# Reshaping a minibinder against a Piloderma croceum protein

The starting design is a 94-residue minibinder that lays its strands and a neighbouring loop against the helices of its target, the hydrophobic surface binding protein of Piloderma croceum.

Target sequence: MVHFSTTTLVFAALISTGFAIPTRRDVSQVDNDISNIGLAVENLNTVIASIAANGTVGAAGSSDLRSAVIGVENATTVATNDLKNTSPLSDADADTLIQVLQPVAQDVVDTLGELVNTKNVFDSAGGDPAILLGLQELQSDTSDFQAALNAVIPADLNQTVDGINGQVNNAFESALEAFGDENN

Starting design: SKKKKYALVVELKNEDGEYLFVSVTSDDKAELERIRDAVLEAKEAGDADAVRDILSERPDFVAWGYTAEEALSGEALSFFDRSLPSIRIVEVRQ

Predicted structure:
Amino acid sequence: MVHFSTTTLVFAALISTGFAIPTRRDVSQVDNDISNIGLAVENLNTVIASIAANGTVGAAGSSDLRSAVIGVENATTVATNDLKNTSPLSDADADTLIQVLQPVAQDVVDTLGELVNTKNVFDSAGGDPAILLGLQELQSDTSDFQAALNAVIPADLNQTVDGINGQVNNAFESALEAFGDENN
Amino acid sequence: SKKKKYALVVELKNEDGEYLFVSVTSDDKAELERIRDAVLEAKEAGDADAVRDILSERPDFVAWGYTAEEALSGEALSFFDRSLPSIRIVEVRQ
Repeated sequence: MVHFSTTTLVFAALISTGFAIPTRRDVSQVDNDISNIGLAVENLNTVIASIAANGTVGAAGSSDLRSAVIGVENATTVATNDLKNTSPLSDADADTLIQVLQPVAQDVVDTLGELVNTKNVFDSAGGDPAILLGLQELQSDTSDFQAALNAVIPADLNQTVDGINGQVNNAFESALEAFGDENN
Repeated sequence: SKKKKYALVVELKNEDGEYLFVSVTSDDKAELERIRDAVLEAKEAGDADAVRDILSERPDFVAWGYTAEEALSGEALSFFDRSLPSIRIVEVRQ
């Protein structure tokens, strides 16, 4: 007596490479941290743009603005701390980081420009002292980030990073001047 | 040289999680330092009513288009515990 069984054809061509999922690389985490700064800066820009469109700050606008500034501070501090725990970068890893950094730096410059362009709204609300305080906080956090970044960038890329940092620093100085930070 | 102005800026938070800034501008930095020190003493004592009273005493304390008295009336106040100072004097251009 021959037994008939239903044969299921299973085509399995599974190739297991034996690669473990790589442990997190310090530079990959830092690239992600810099992208997160970019997201926080975009949110800050959105809040400033909303204030500009409304023509008033109000209590809600003030709170949203402070929350957005804190978001940038937190993201920047995370990146700075991870950079301090990062070994000096290879040229390849530094090139990747710079590719991520450049658009974020441009977003910072653009956002600070929008803040200055919105100054008349802040003036009307008596808000310039609070804006100046926030700018000083962000400038301090940015300076700490730039120092940590410079410590890991290969020497042959120093000019490129100095150029990016210079654009950001100039934007901060322009915003601080507009809101009344006199550095005599 | 230009006449210098200073601002005392006090960052507060209400129980709804909203940030409130109260500020005053003066050309008398020593006056603002005295007020800052009084607010700091009240904060260290945990005396939110004293902070409100100090900031509400003068009509030139403002919170985004309102007097501090108007803005802080009935608010449950806290000082935001951060690594950055919540009470600062900044130099402001007139």

The binder's A7, V9 and S23 gather around target P129, while E11, Y19 and F21 surround target R66. The loop residue W64 reaches a largely nonpolar patch that includes target V57, F122 and I131.

All structures here are computed, and every verdict on binding is a prediction from the modelled interface, not a measurement. Each variant is made from and compared with the working design, the best so far. Substitutions always refer to the binder.

## 1. E11R + E18K

What happens when two strand charges are reversed? E11 forms a salt bridge with target R66, and E18 grazes target S63.

Result: The variant ranks far worse, and it cannot be placed reliably on the target. Repulsion between R11 and target R66 is a likely cause, though E18K may contribute.

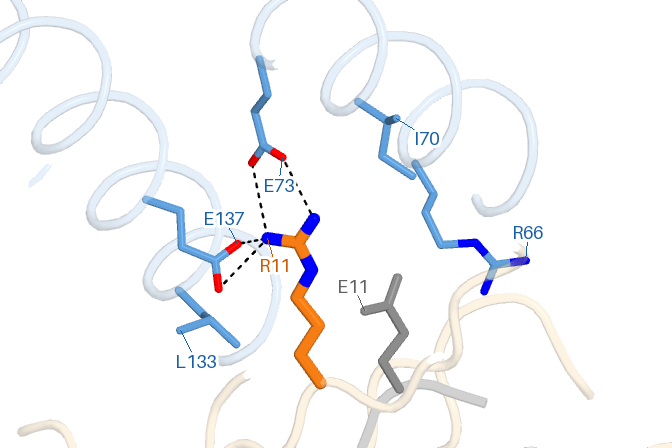
E11R near target R66, I70 and E73, with the old side chain gray, the new one orange and target residues blue. These views use one predicted model apiece and draw its polar contacts as dashes; some don't hold up in repeat predictions, and the text doesn't count them.

## 2. W64F + S78D

How does a smaller ring fare, together with a new charge on a helix? W64 touches target V57, S62, F122, A125, G127, A130 and I131. S78 has no lasting contact.

Result: The modelled interface improves greatly, and this becomes the working design. F64 keeps those neighbours and adds a backbone hydrogen bond to target S62, V90 gains target P129, and D78 stays off the interface. Phenylalanine may fit the patch more comfortably, but the two substitutions are not tested apart.

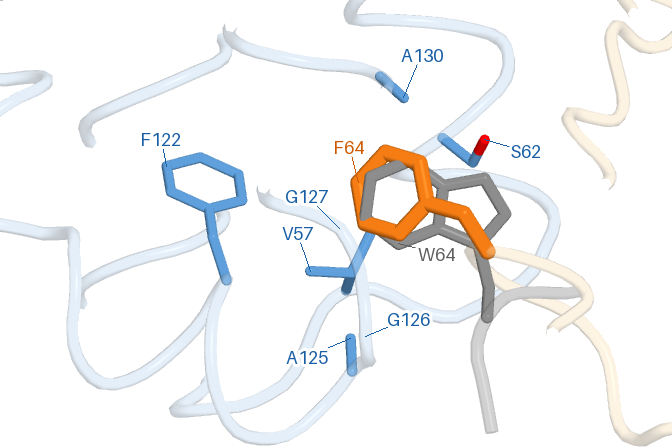
W64F among target V57, S62, F122 and A130.

## 3. F64A + V90R

What if that ring goes and a strand valine becomes arginine? F64 occupies the nonpolar patch, and V90 rests against target P129 and L132.

Result: The predicted loss is large, with no dependable binding arrangement. Alanine probably leaves the patch uncovered, while arginine brings charge to nonpolar neighbours.

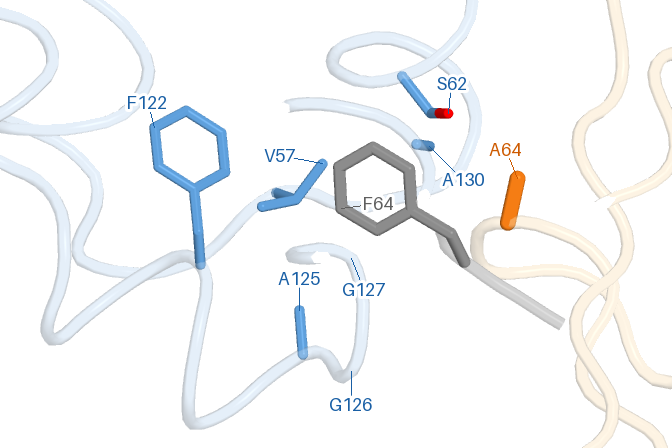
F64A beside target V57, F122 and A125.

## 4. R93E

Does charge matter near the binder's C-terminus? R93 hydrogen-bonds to the backbone of target E177 and A178 and lies against A178 and G180.

Result: This variant scores below the working design. E93 makes a backbone hydrogen bond with target G180 but sits near target D181, which probably repels it.

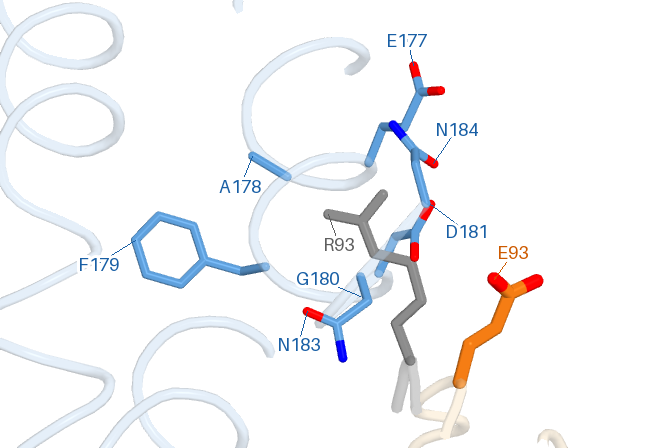
R93E alongside target E177, A178, G180 and D181.

## 5. G65I + V92L

What does extra bulk do at two loop positions? G65 shares a backbone hydrogen bond with target A59, and V92 touches target P129.

Result: The modelled interface deteriorates sharply. I65 leans on target G58 and A59 without that bond, and L92 only skims the target. F64 loses its bond to target S62, and Y19 and V62 also shed contacts. A side chain at 65 may displace the loop, although V92L could share the blame.

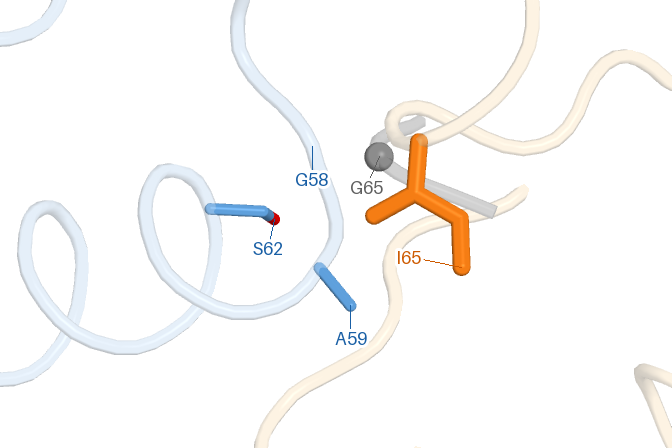
G65I next to target G58, A59 and S62.

## 6. K43M + D81K

What follows from changing two helix residues? Neither K43 nor D81 is in regular contact with the target.

Result: The variant is predicted to bind more tightly and becomes the working design. M43 and K81 also stay clear of the target, and V90 loses target P129. The contacts do not explain the gain.

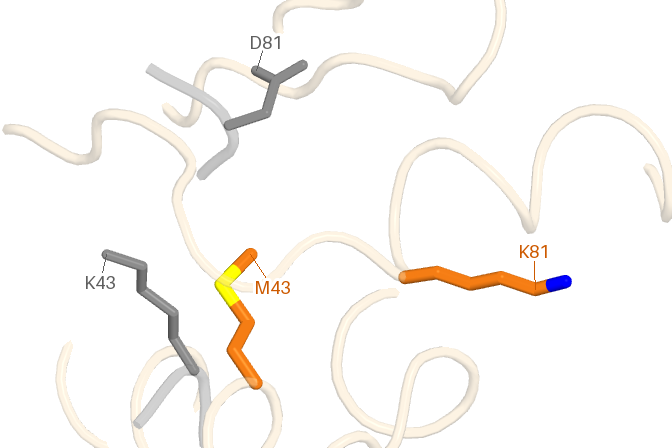
K43M and D81K, with no target residue near enough to draw.

## 7. Y19L + V62L

How does leucine serve at these two positions? Y19 lies against target R66, S67 and I70, with a backbone hydrogen bond to S63. The loop residue V62 touches target G126.

Result: It ranks far worse, and no trustworthy placement emerges. Leucine may be unable to replace tyrosine's broad ring, or it may crowd position 62.

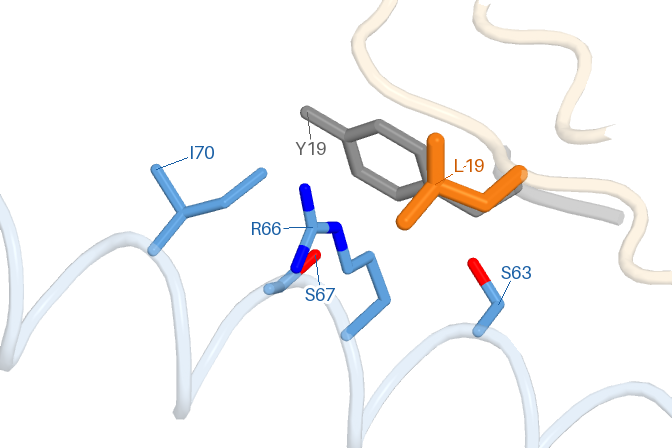
Y19L laid onto the earlier design's pose, near target S63, R66, S67 and I70.

## 8. F21Y + Q94L

What if a strand ring gains a hydroxyl and the last residue turns nonpolar? F21 contacts target R66 and A130, while Q94 brushes target G180.

Result: A large predicted loss follows. Y21 keeps its neighbours and hydrogen-bonds to target R66, and L94 remains peripheral. However, binder R88 now lies near the like-charged target R66, and V90 loses target L132. These shifts may outweigh the new bond.

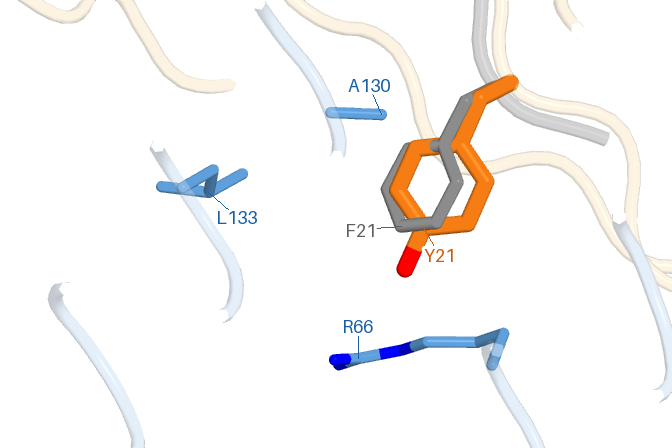
F21Y with target R66, A130 and L133.

## 9. K2F + G65S

How do an N-terminal ring and a small polar loop residue fare? K2 grazes target N184, and the G65 backbone bonds to target A59.

Result: The pair scores far below the working design. F2 only brushes target E182. S65 hydrogen-bonds to the backbones of target G58 and A125, but F64 loses target L65 and its bond to S62. As with isoleucine, replacing glycine may unsettle the adjacent ring, though neither case isolates it.

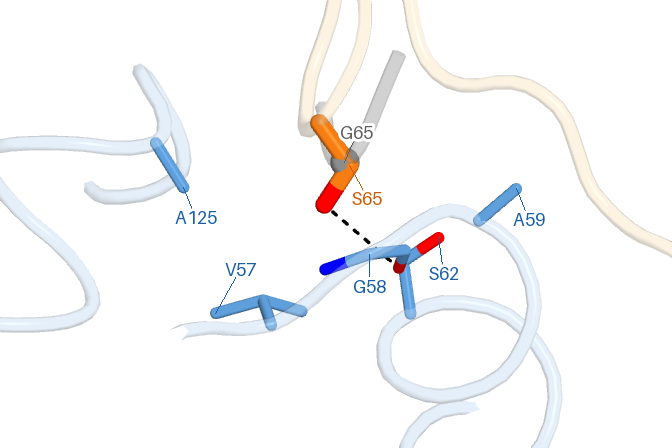
G65S among target G58, A59, S62 and A125.

## 10. Y19Q

Can glutamine stand in for tyrosine? Y19 spans target R66, S67 and I70, and its backbone bonds to target S63.

Result: The variant is predicted to bind much more weakly. Q19 touches and hydrogen-bonds to target R66 but gives up the other contacts. The ring's coverage of this helix seems to matter more than an added polar bond.

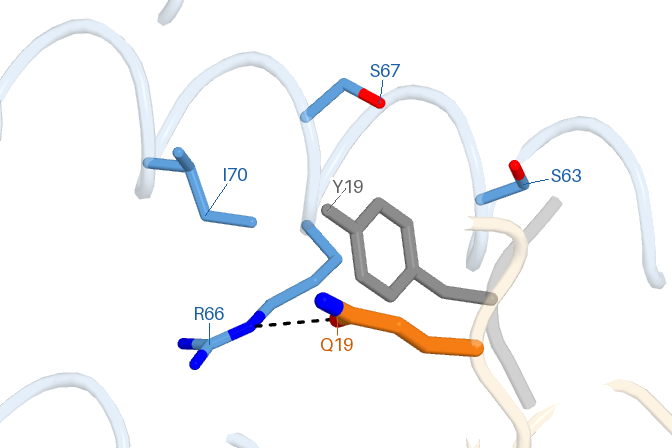
Y19Q against target S63, R66, S67 and I70.

## 11. Y66F

What does removing a hydroxyl do? The binder's loop residue Y66 rests on target A59.

Result: The modelled interface deteriorates greatly. F66 still touches target A59, G65 gains a backbone bond with target A125, and V92 reaches target L132. Nothing in these contacts accounts for the loss.

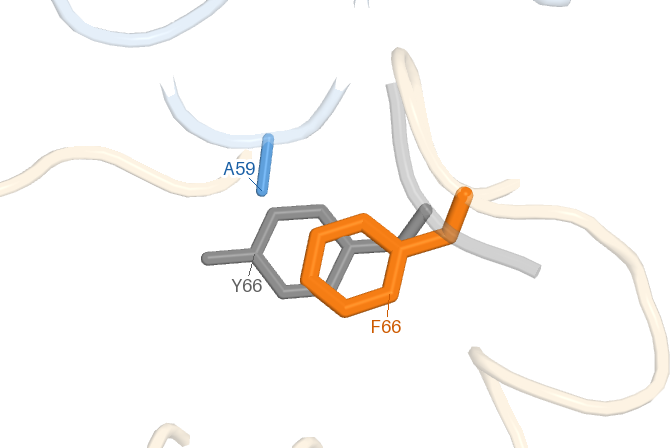
Y66F beside target A59.

## 12. F64N + R93E

What happens with an amide at 64 and an acid at 93? F64 covers the nonpolar patch, including target L65. R93 now has a salt bridge with target E182 and a backbone bond with G180.

Result: This ranks far worse, leaving the binder's position uncertain. Asparagine probably suits the patch poorly, and glutamate cannot keep the salt bridge.

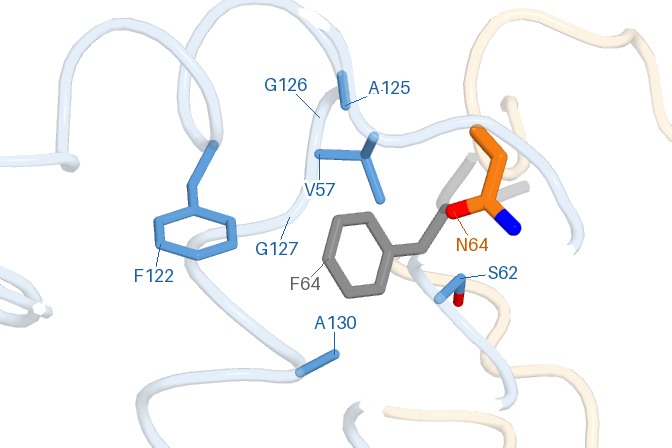
F64N laid onto the earlier design's pose, among target V57, S62 and F122.

## 13. F21Y + R93E

How do these two substitutions behave together? F21 touches target R66 and A130, and R93 pairs with target E182.

Result: The predicted loss is large. Y21 again hydrogen-bonds to target R66, E93 sits near the negative target E182, and F64 loses target I131. Repulsion probably contributes, and the added hydroxyl may too.

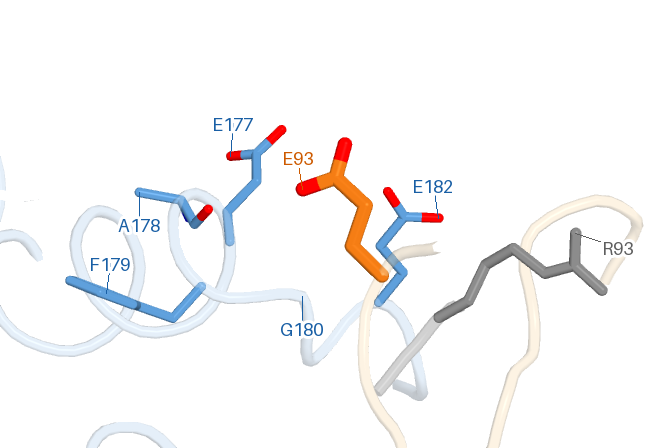
R93E near target A178, G180 and E182.

## 14. F64V + R93V

What if both positions become valine? F64 reaches across the patch from target V57 to I131, and R93 engages target G180 and E182.

Result: The variant scores below the working design. V64 touches only target G127, and V93 rests on target G180 with no salt bridge. Valine appears too short for the patch, though the lost charge may also count.

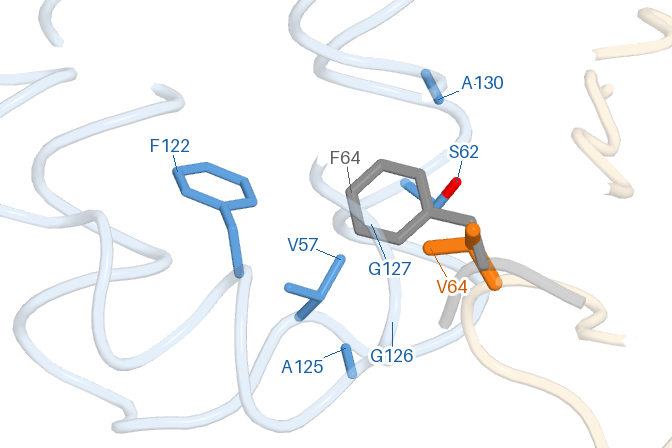
F64V with target V57, F122 and G127.

## 15. V9Y

How does a large ring fare on the first strand? V9 sits against target P129 and L133.

Result: Much weaker binding is predicted. Y9 keeps those neighbours, but the binder shifts, so that A7 leaves target P129 and V90 leaves target L132 and L133. Tyrosine probably needs more room than this spot offers.

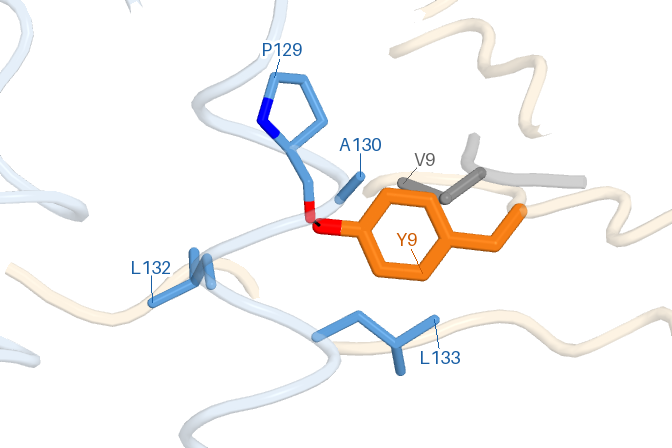
V9Y facing target P129, L132 and L133.

## 16. F64T

What does threonine alone do at 64? F64 covers the nonpolar patch and bonds through its backbone to target S62.

Result: It ranks far worse, with no reliable fit to the target. This isolated substitution supports the inference that the patch needs a large nonpolar side chain.

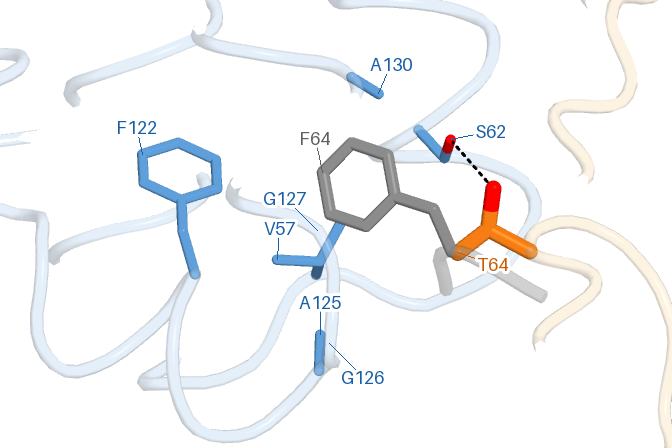
F64T among target V57, S62, F122 and A130.

## 17. F21L

Can leucine stand in for this strand's phenylalanine? F21 contacts target R66 and A130.

Result: The modelled interface improves, and the substitution is kept. L21 holds the same neighbours, K3 gains a hydrogen bond to the backbone of target F179, and V92 takes over target L132 from V90. A smaller nonpolar side chain may let the binder settle more favourably.

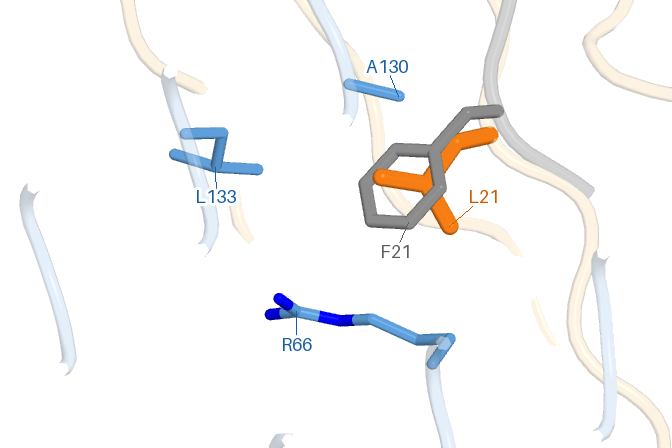
F21L beside target R66, A130 and L133.

## What does this target want from a binder?

The best design overall carries F21L + K43M + W64F + S78D + D81K. It ranks far better than the start, and its interface is predicted with confidence.

Final design: SKKKKYALVVELKNEDGEYLLVSVTSDDKAELERIRDAVLEAMEAGDADAVRDILSERPDFVAFGYTAEEALSGEALDFFKRSLPSIRIVEVRQ

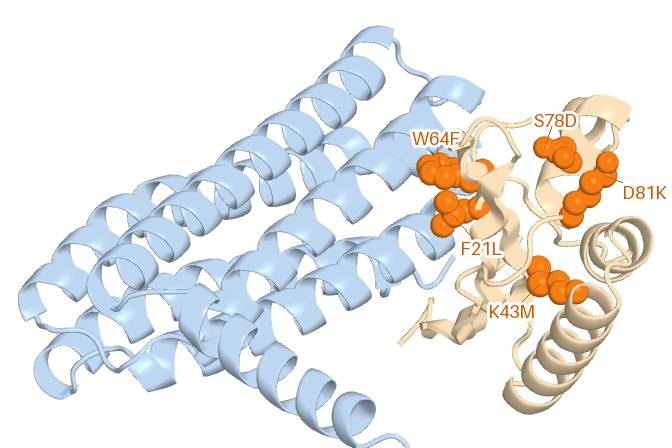
The final complex, with the target pale blue, the binder pale orange and side chains that differ from the start as orange spheres.

The predictions favor phenylalanine at binder position 64, covering the patch around target V57, L65, F122 and I131, followed by glycine at 65 and tyrosine at 66. Around target R66, they favor an acid at 11, tyrosine at 19 and leucine at 21. Compact valine at 9 suits target P129 and L133, and arginine at 93 suits the target's acidic tail.

They argue against small or polar residues at 64, added bulk at 9 or 65, and like charges facing each other, although some of that evidence comes from paired substitutions. New hydrogen bonds at 19, 21 and 65 all accompany predicted losses, so the modelling favors preserving the nonpolar fit over adding polar contacts there.